# Tuning a minibinder against the DRBM domain of rice Dicer homolog 3b

Target sequence: LALPPYRELLELCSHIGCFLNSKCTSKGEEVIIEMSLQLRDELLVAQGHDRNKKRAKAKAASRILADLKQ

Starting minibinder, 93 residues: MNAYKIVKGFQENIKDFSDPKVIAKWEKKMDAVLDIEGLEFSQNSEYSLLIQPSKDEFIPIDIENGILYVSENITSPKIKKALEKIIKILLSN

Modelled complex:
């Protein structure tokens, strides 16, 4: 069960019927991925910073997944 | 509210999601769409997008069956530019 965190998060969103918002911006050579997920009682927000877009996306998704498990 | 149906370029149906070649192709295209700077996207699957050119505007894109739905009444130049970029990426290769 080794899905990349972003795909794991999207599958969870599909299962529970919620939407994952994302936005990509660049600052110099870094990519900043901001993700947010609106749940019934709270808004989860996370950012991932990396020169590699995949790693930035994985970081942001992993942080949201960690919050969901709490 | 009306929608366009754009099927050309989607001969490799995303229904064969277990094929690594098909998956890799779509991941590249989705990465390029999500890389469009400054646009917000809303997703509940890898193949269903809402683009958000501004805080209050949403354009649904359903690519599950290789079909792109676009409102035919779009007049905003900002939204048209965003759609042209997305369509180019999805229909490329």
């Amino acid at each position: 069960l080794a899905l990349p965190p972003y795909r794991e998060l999207l599958e969870l969103c599909s299962h529970i019927g919620c939407f994952l918002n994302s936005k990509c911006t660049s600052k110099g050579e870094e990519v900043i991925i901001e993700m947010s997920l609106q749940l019934r009682d709270e808004l989860l927000v996370a950012q991932g910073h990396d020169r590699n877009k995949k790693r930035a996306k994985a970081k942001a998704a992993s942080r949201i997944l960690a919050d969901l498990k709490q | 509210m009306n929608a366009y149906k754009i099927v050309k370029g989607f001969q490799e149906n995303i229904k064969d999601f277990s094929d690594p070649k098909v998956i890799a192709k779509w991941e590249k295209k989705m990465d390029a769409v999500l890389d469009i700077e400054g646009l917000e996207f809303s997703q509940n699957s890898e193949y269903s997008l809402l683009i958000q050119p501004s805080k209050d505007e949403f354009i649904p894109i359903d690519i599950e069956n290789g079909i792109l739905y676009v409102s035919e009444n779009i007049t905003s130049p900002k939204i048209k530019k965003a759609l042209e970029k997305i369509i180019k990426i999805l229909l490329s290769n």

The target is the double-stranded RNA-binding (DRBM) domain of endoribonuclease Dicer homolog 3b from Oryza sativa subsp. japonica. The site combines a helical face (Y6, R7, L10, E11, C13, S14), a loop (C18, F19), a strand running from L20 to S26, and a helical patch of lysines (K53, K54, K57).

Every structure and binding effect here is computed, not measured. Each mutant is built on, and compared with, the best design so far, which I call the reference.

## 1. G38M + E46Y

In this model, G38M + E46Y appears to leave the binder worse at binding the target. Both substitutions put bulky side chains in loops, replacing a flexible glycine and a charged glutamate. Neither the start nor the mutant can be placed reliably on the target, so contacts cannot explain the loss. The start remains the reference.

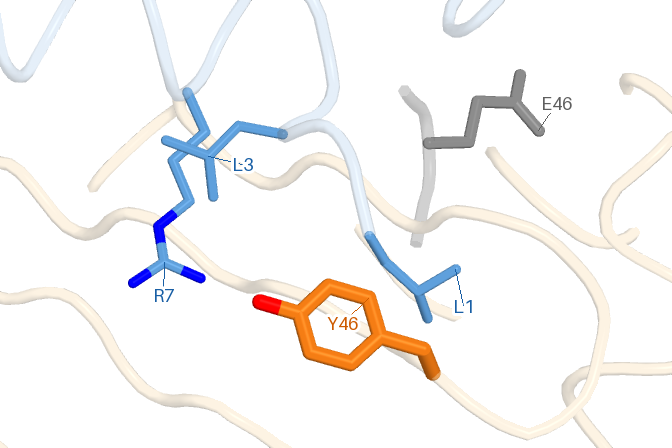
E46Y near target L1, L3 and R7, with the old binder overlaid on the new pose, the old side chain gray, the new one orange and target residues blue. Each close-up shows one of several predicted models, with close polar atoms joined by dashes; the text counts only contacts that most of the models share.

## 2. F41Y

The predicted effect of F41Y on binding, judged against the reference, is about neutral. It adds a hydroxyl to an aromatic ring in the binder's second strand. The binding mode is uncertain both before and after, so this says little about what the position prefers, and F41 stays.

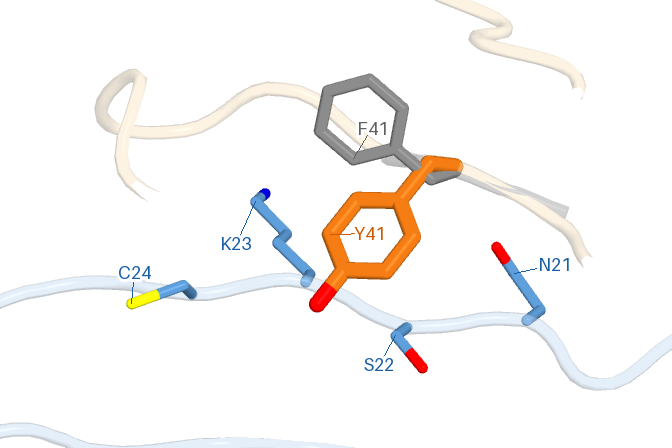
F41Y with target N21, S22, K23 and C24.

## 3. L39V

According to the prediction, the L39V mutant binds better than the reference. The binder now takes a well-defined pose, in which this loop valine only grazes target S22, K23 and C24. Such light contact hardly explains the gain, though the shorter, β-branched side chain may help the loop settle beside the target strand. L39V is carried forward.

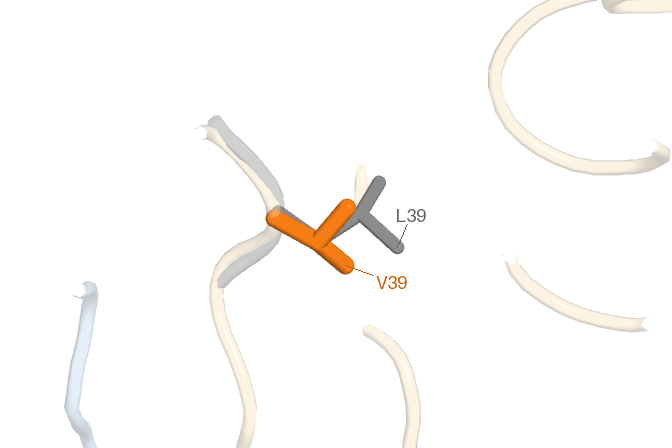
L39V, with no target residue near enough to draw.

## 4. S42I

S42I appears to leave the modelled binder far worse at binding. In the reference, S42 in the second strand hydrogen-bonds to target N21, whereas the mutant has no dependable placement. Isoleucine lacks the hydroxyl and brings hydrophobic bulk up to a polar amide, which plausibly disrupts the fit. S42 stays.

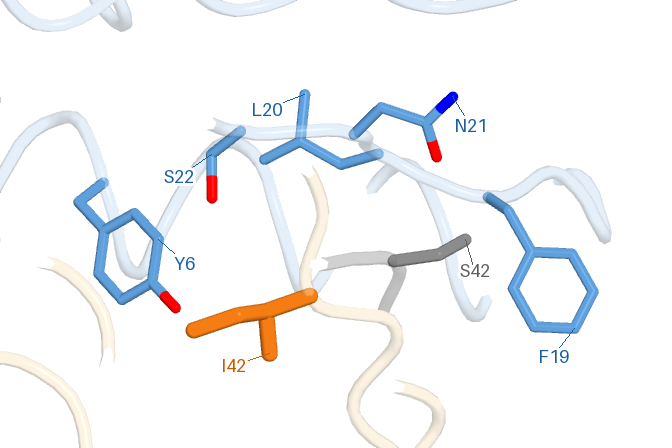
S42I overlaid on the earlier pose, with target Y6, F19, L20, N21 and S22.

## 5. D35T + G38P

The computed effect of D35T + G38P is a large reduction in binding, and the pair is dropped. Binder D35, in the second helix, rests against target K53 and forms a salt bridge with it, while loop residue G38 makes a main-chain hydrogen bond with target C24.

The mutant loses the defined pose. Threonine removes the charge, and proline restricts the backbone and has no amide hydrogen, so either could be responsible.

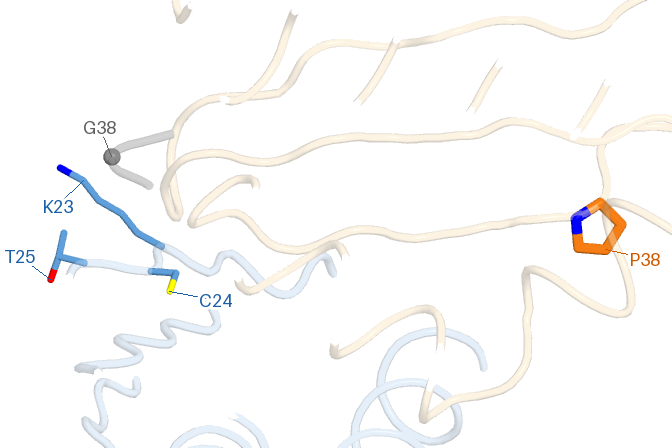
G38P overlaid on the earlier pose, with target K23, C24 and T25.

## 6. L34V

The L34V mutant is predicted to bind worse than the reference and is set aside. L34, in the second helix, only brushes target Y6 and C24, yet with valine the placement becomes uncertain. Valine has less reach and is a poorer helix former, and either might matter here.

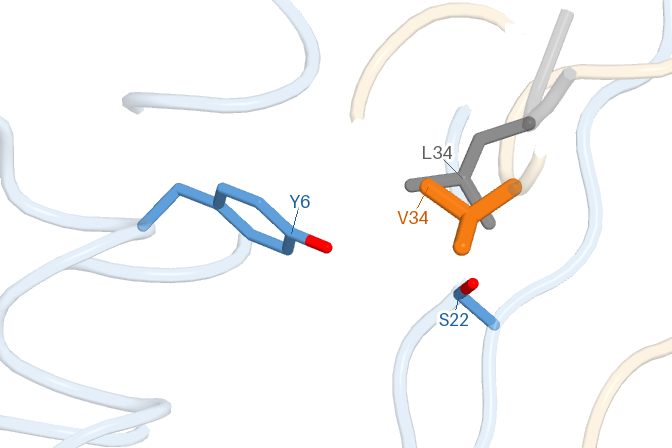
L34V overlaid on the earlier pose, with target Y6 and S22.

## 7. D35E + N44V

In this model, D35E + N44V appears to weaken binding, so the reference stands. Binder D35 pairs with target K53, and loop residue N44 lies against target F19 while sharing a backbone hydrogen bond with target S14.

No reliable pose remains in the mutant. Glutamate keeps the charge but moves it outward, and valine may disfavor a loop conformation that asparagine allows. The two effects cannot be separated.

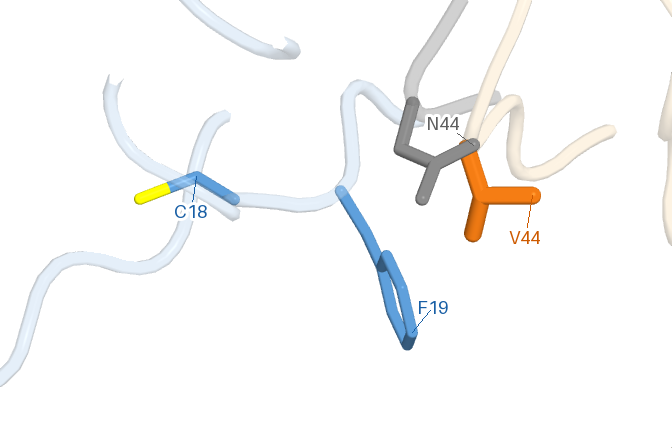
N44V with target C18 and F19.

## 8. L34Y + N44L

The predicted effect of L34Y + N44L is a large loss of binding, and neither is kept. The reference has L34 lightly touching target Y6 and C24, and N44 engaging target S14 and F19, but the mutant cannot be placed with confidence. Tyrosine may crowd the helix face. Both hydrophobic replacements of N44 appear in losing mutants, which is suggestive, although each comes with another substitution.

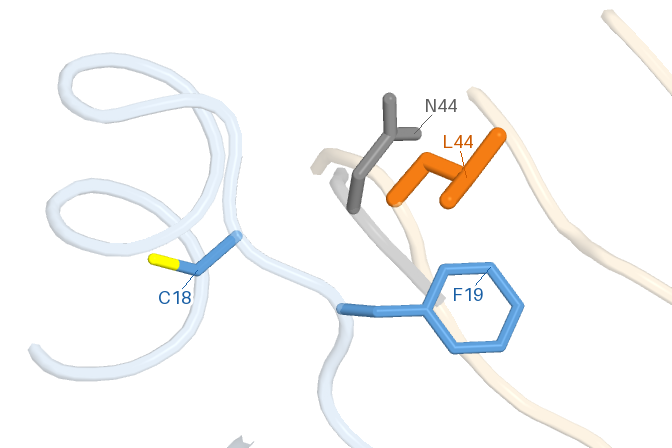
N44L with target C18 and F19.

## 9. L50Y

According to the prediction, the L50Y mutant binds better than the reference. Position 50, in the binder's third strand, sits against target F19 as either leucine or tyrosine. Since the partner is unchanged, a reasonable inference is that a broad aromatic ring fits this phenylalanine better than a branched aliphatic chain does. L50Y joins L39V in the reference.

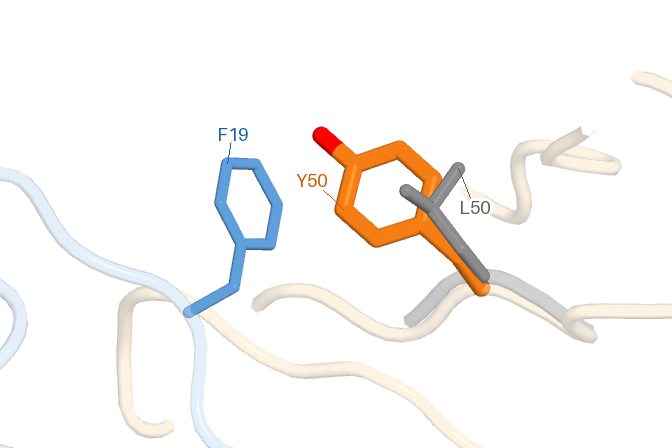
L50Y with target F19.

## 10. L34E + F41Y

L34E + F41Y appears to leave the modelled binder far worse at binding, and the reference is unchanged. Beforehand, binder L34 leans on target Y6 and binder F41 shares a backbone hydrogen bond with target S22. Afterward, the binding mode is unresolved. Both substitutions add polarity at hydrophobic positions, and this mutant alone cannot show which is costly.

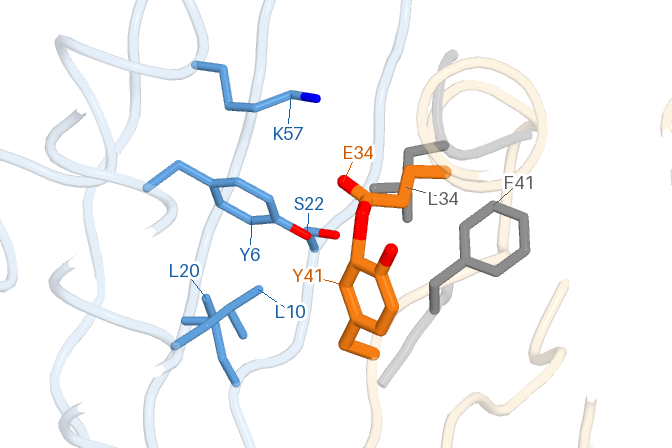
F41Y and L34E overlaid on the earlier pose, with target Y6, L10, L20, S22 and K57.

## 11. K29L + L34E

The computed effect of K29L + L34E, judged against the reference, is a large improvement in binding. Where L34 meets target Y6, E34 lies against target C24, K53 and K57 and forms salt bridges with the lysines. Position 29, in the same helix, has no persistent target contact before or after.

The wider interface shifts too. Binder F17 gains a backbone hydrogen bond to target R7, and binder W26 settles against target Y6 and R7. Salt bridges from binder E27 to target R7 and from binder D31 to target K57 disappear, as does the packing of binder D35 against target K53.

An acid beside the lysine patch is an attractive explanation, but L34E is also in mutant 10, which fares far worse. F41Y may mask its benefit there, or K29L may help indirectly here. Both substitutions are carried forward, with the credit going to the pair.

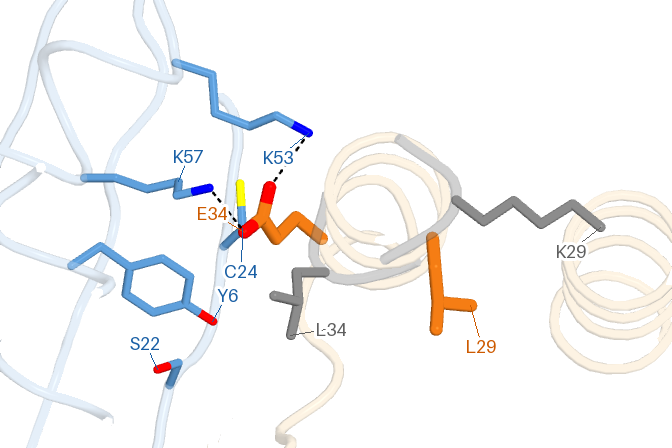
L34E and K29L with target Y6, S22, C24, K53 and K57.

## 12. E40L

The E40L mutant is predicted to bind far worse than the reference. Loop residue E40 only skims target N21, S22 and K23, yet leucine leaves the pose undefined. Direct contacts do not explain a loss this large. An acid may simply suit these polar surroundings near a lysine, and E40 stays.

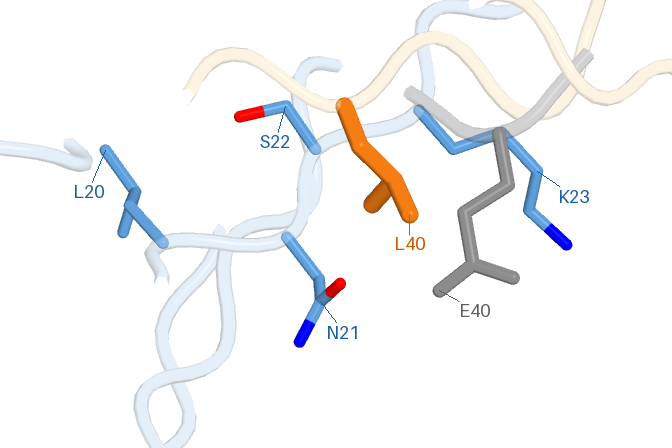
E40L overlaid on the earlier pose, with target L20, N21, S22 and K23.

## 13. E40M

In this model, E40M also appears to leave the binder far worse at binding, and it is discarded. The glancing contact with target N21 through K23 again gives way to an uncertain placement. Methionine is flexible and unbranched, so lost charge or polarity is a likelier common cause than leucine's shape.

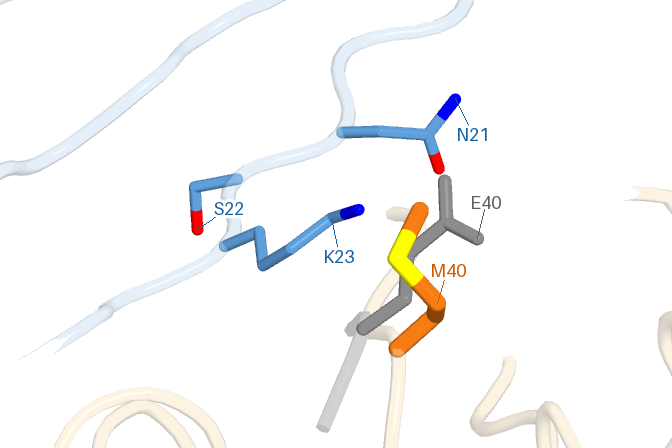
E40M with target N21, S22 and K23.

## 14. F17V

The predicted effect of F17V is a large reduction in binding. F17, in a binder loop, lies against target R7 and hydrogen-bonds to it through the backbone, while the mutant has no trustworthy pose. Valine offers the same backbone groups, so the ring probably matters, either as a surface for the arginine or as support for the loop. F17 stays.

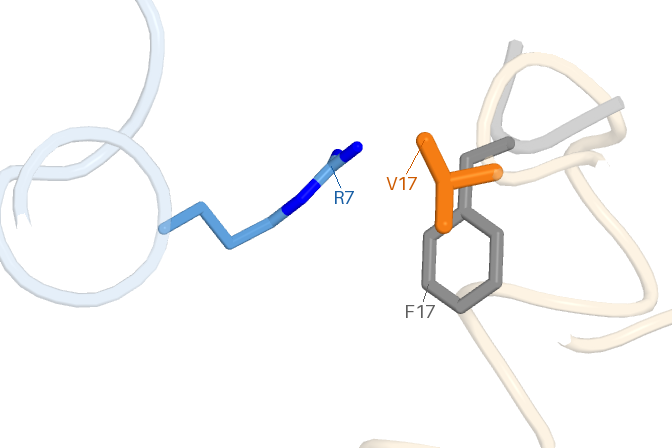
F17V overlaid on the earlier pose, with target R7.

## 15. S45Y

According to the prediction, the S45Y mutant binds far worse than the reference. Loop residue S45 makes only faint contact with target L10 and S14, and with tyrosine the binder no longer docks convincingly. There may be too little room for a ring beside the target helix. S45 stays.

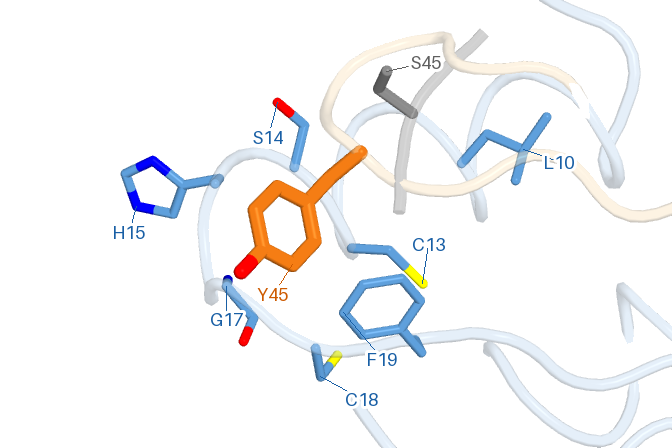
S45Y overlaid on the earlier pose, with target L10, C13, S14, H15, G17, C18 and F19.

## 16. F41Y + G66K

F41Y + G66K appears to leave the modelled binder far worse at binding, and the pair is dropped. Y41 keeps the backbone hydrogen bond and packing that F41 has with target S22. Position 66, in the fifth strand, has no lasting target contact as either residue.

Elsewhere, binder V39 gains a main-chain hydrogen bond with target C24, and binder E46 comes against target R7. However, binder F17 loses its hydrogen bond to target R7, and binder W26 leaves target Y6 and R7, which may explain the decline. F41Y is a suspect after mutant 10, but it is neutral in the poorly placed start, and replacing G66 could strain the fold.

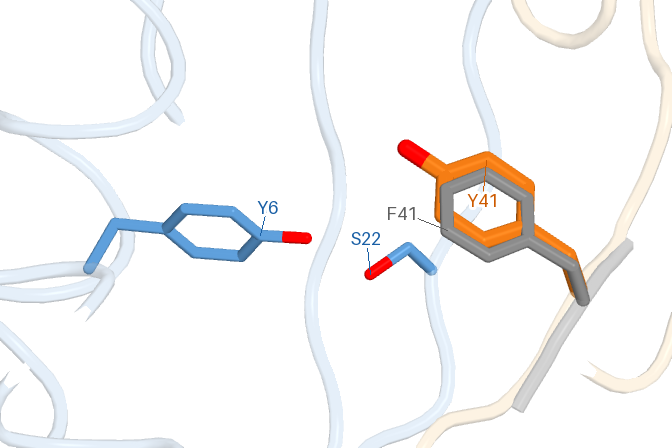
F41Y with target Y6 and S22.

## The final design

The best design is mutant 11, which carries K29L + L34E + L39V + L50Y. It has a confidently modelled interface and is predicted to bind far better than the start.

Final sequence: MNAYKIVKGFQENIKDFSDPKVIAKWEKLMDAVEDIEGVEFSQNSEYSLYIQPSKDEFIPIDIENGILYVSENITSPKIKKALEKIIKILLSN

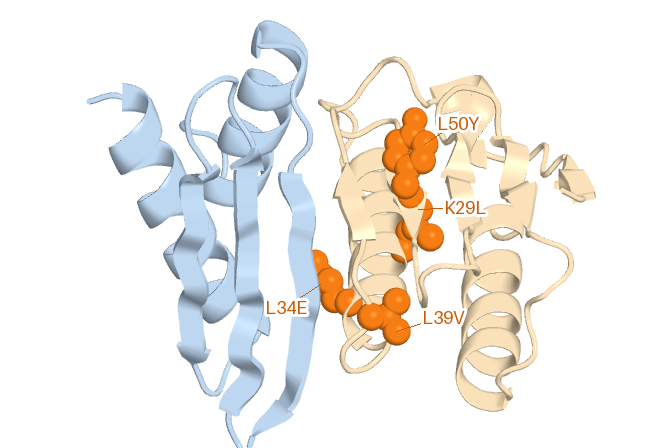
The final complex, with the target pale blue, the binder pale orange and side chains that differ from the start as orange spheres.

## What this target wants from a binder

The predictions favor acids facing the target's lysine patch: binder E34 reaches K53 and K57, with binder D31 and D35 also pairing with K53. They favor aromatic rings at binder F17 and W26, around target R7 and Y6, and at binder Y50 against target F19.

Along the target strand, backbone hydrogen bonds link binder G38, F41 and Q43 to target C24, S22 and L20, respectively. In this stretch of the binder, the predictions favor a compact valine at 39, an acid at 40, and small polar serines at 42 and 45.

They argue against large hydrophobic side chains at binder 40, 42 and 45, even where the existing contact looks negligible, and against valine at 17 or 34. Keeping binder D35, G38, F41 and N44 is also prudent, though the losses there all come from paired substitutions.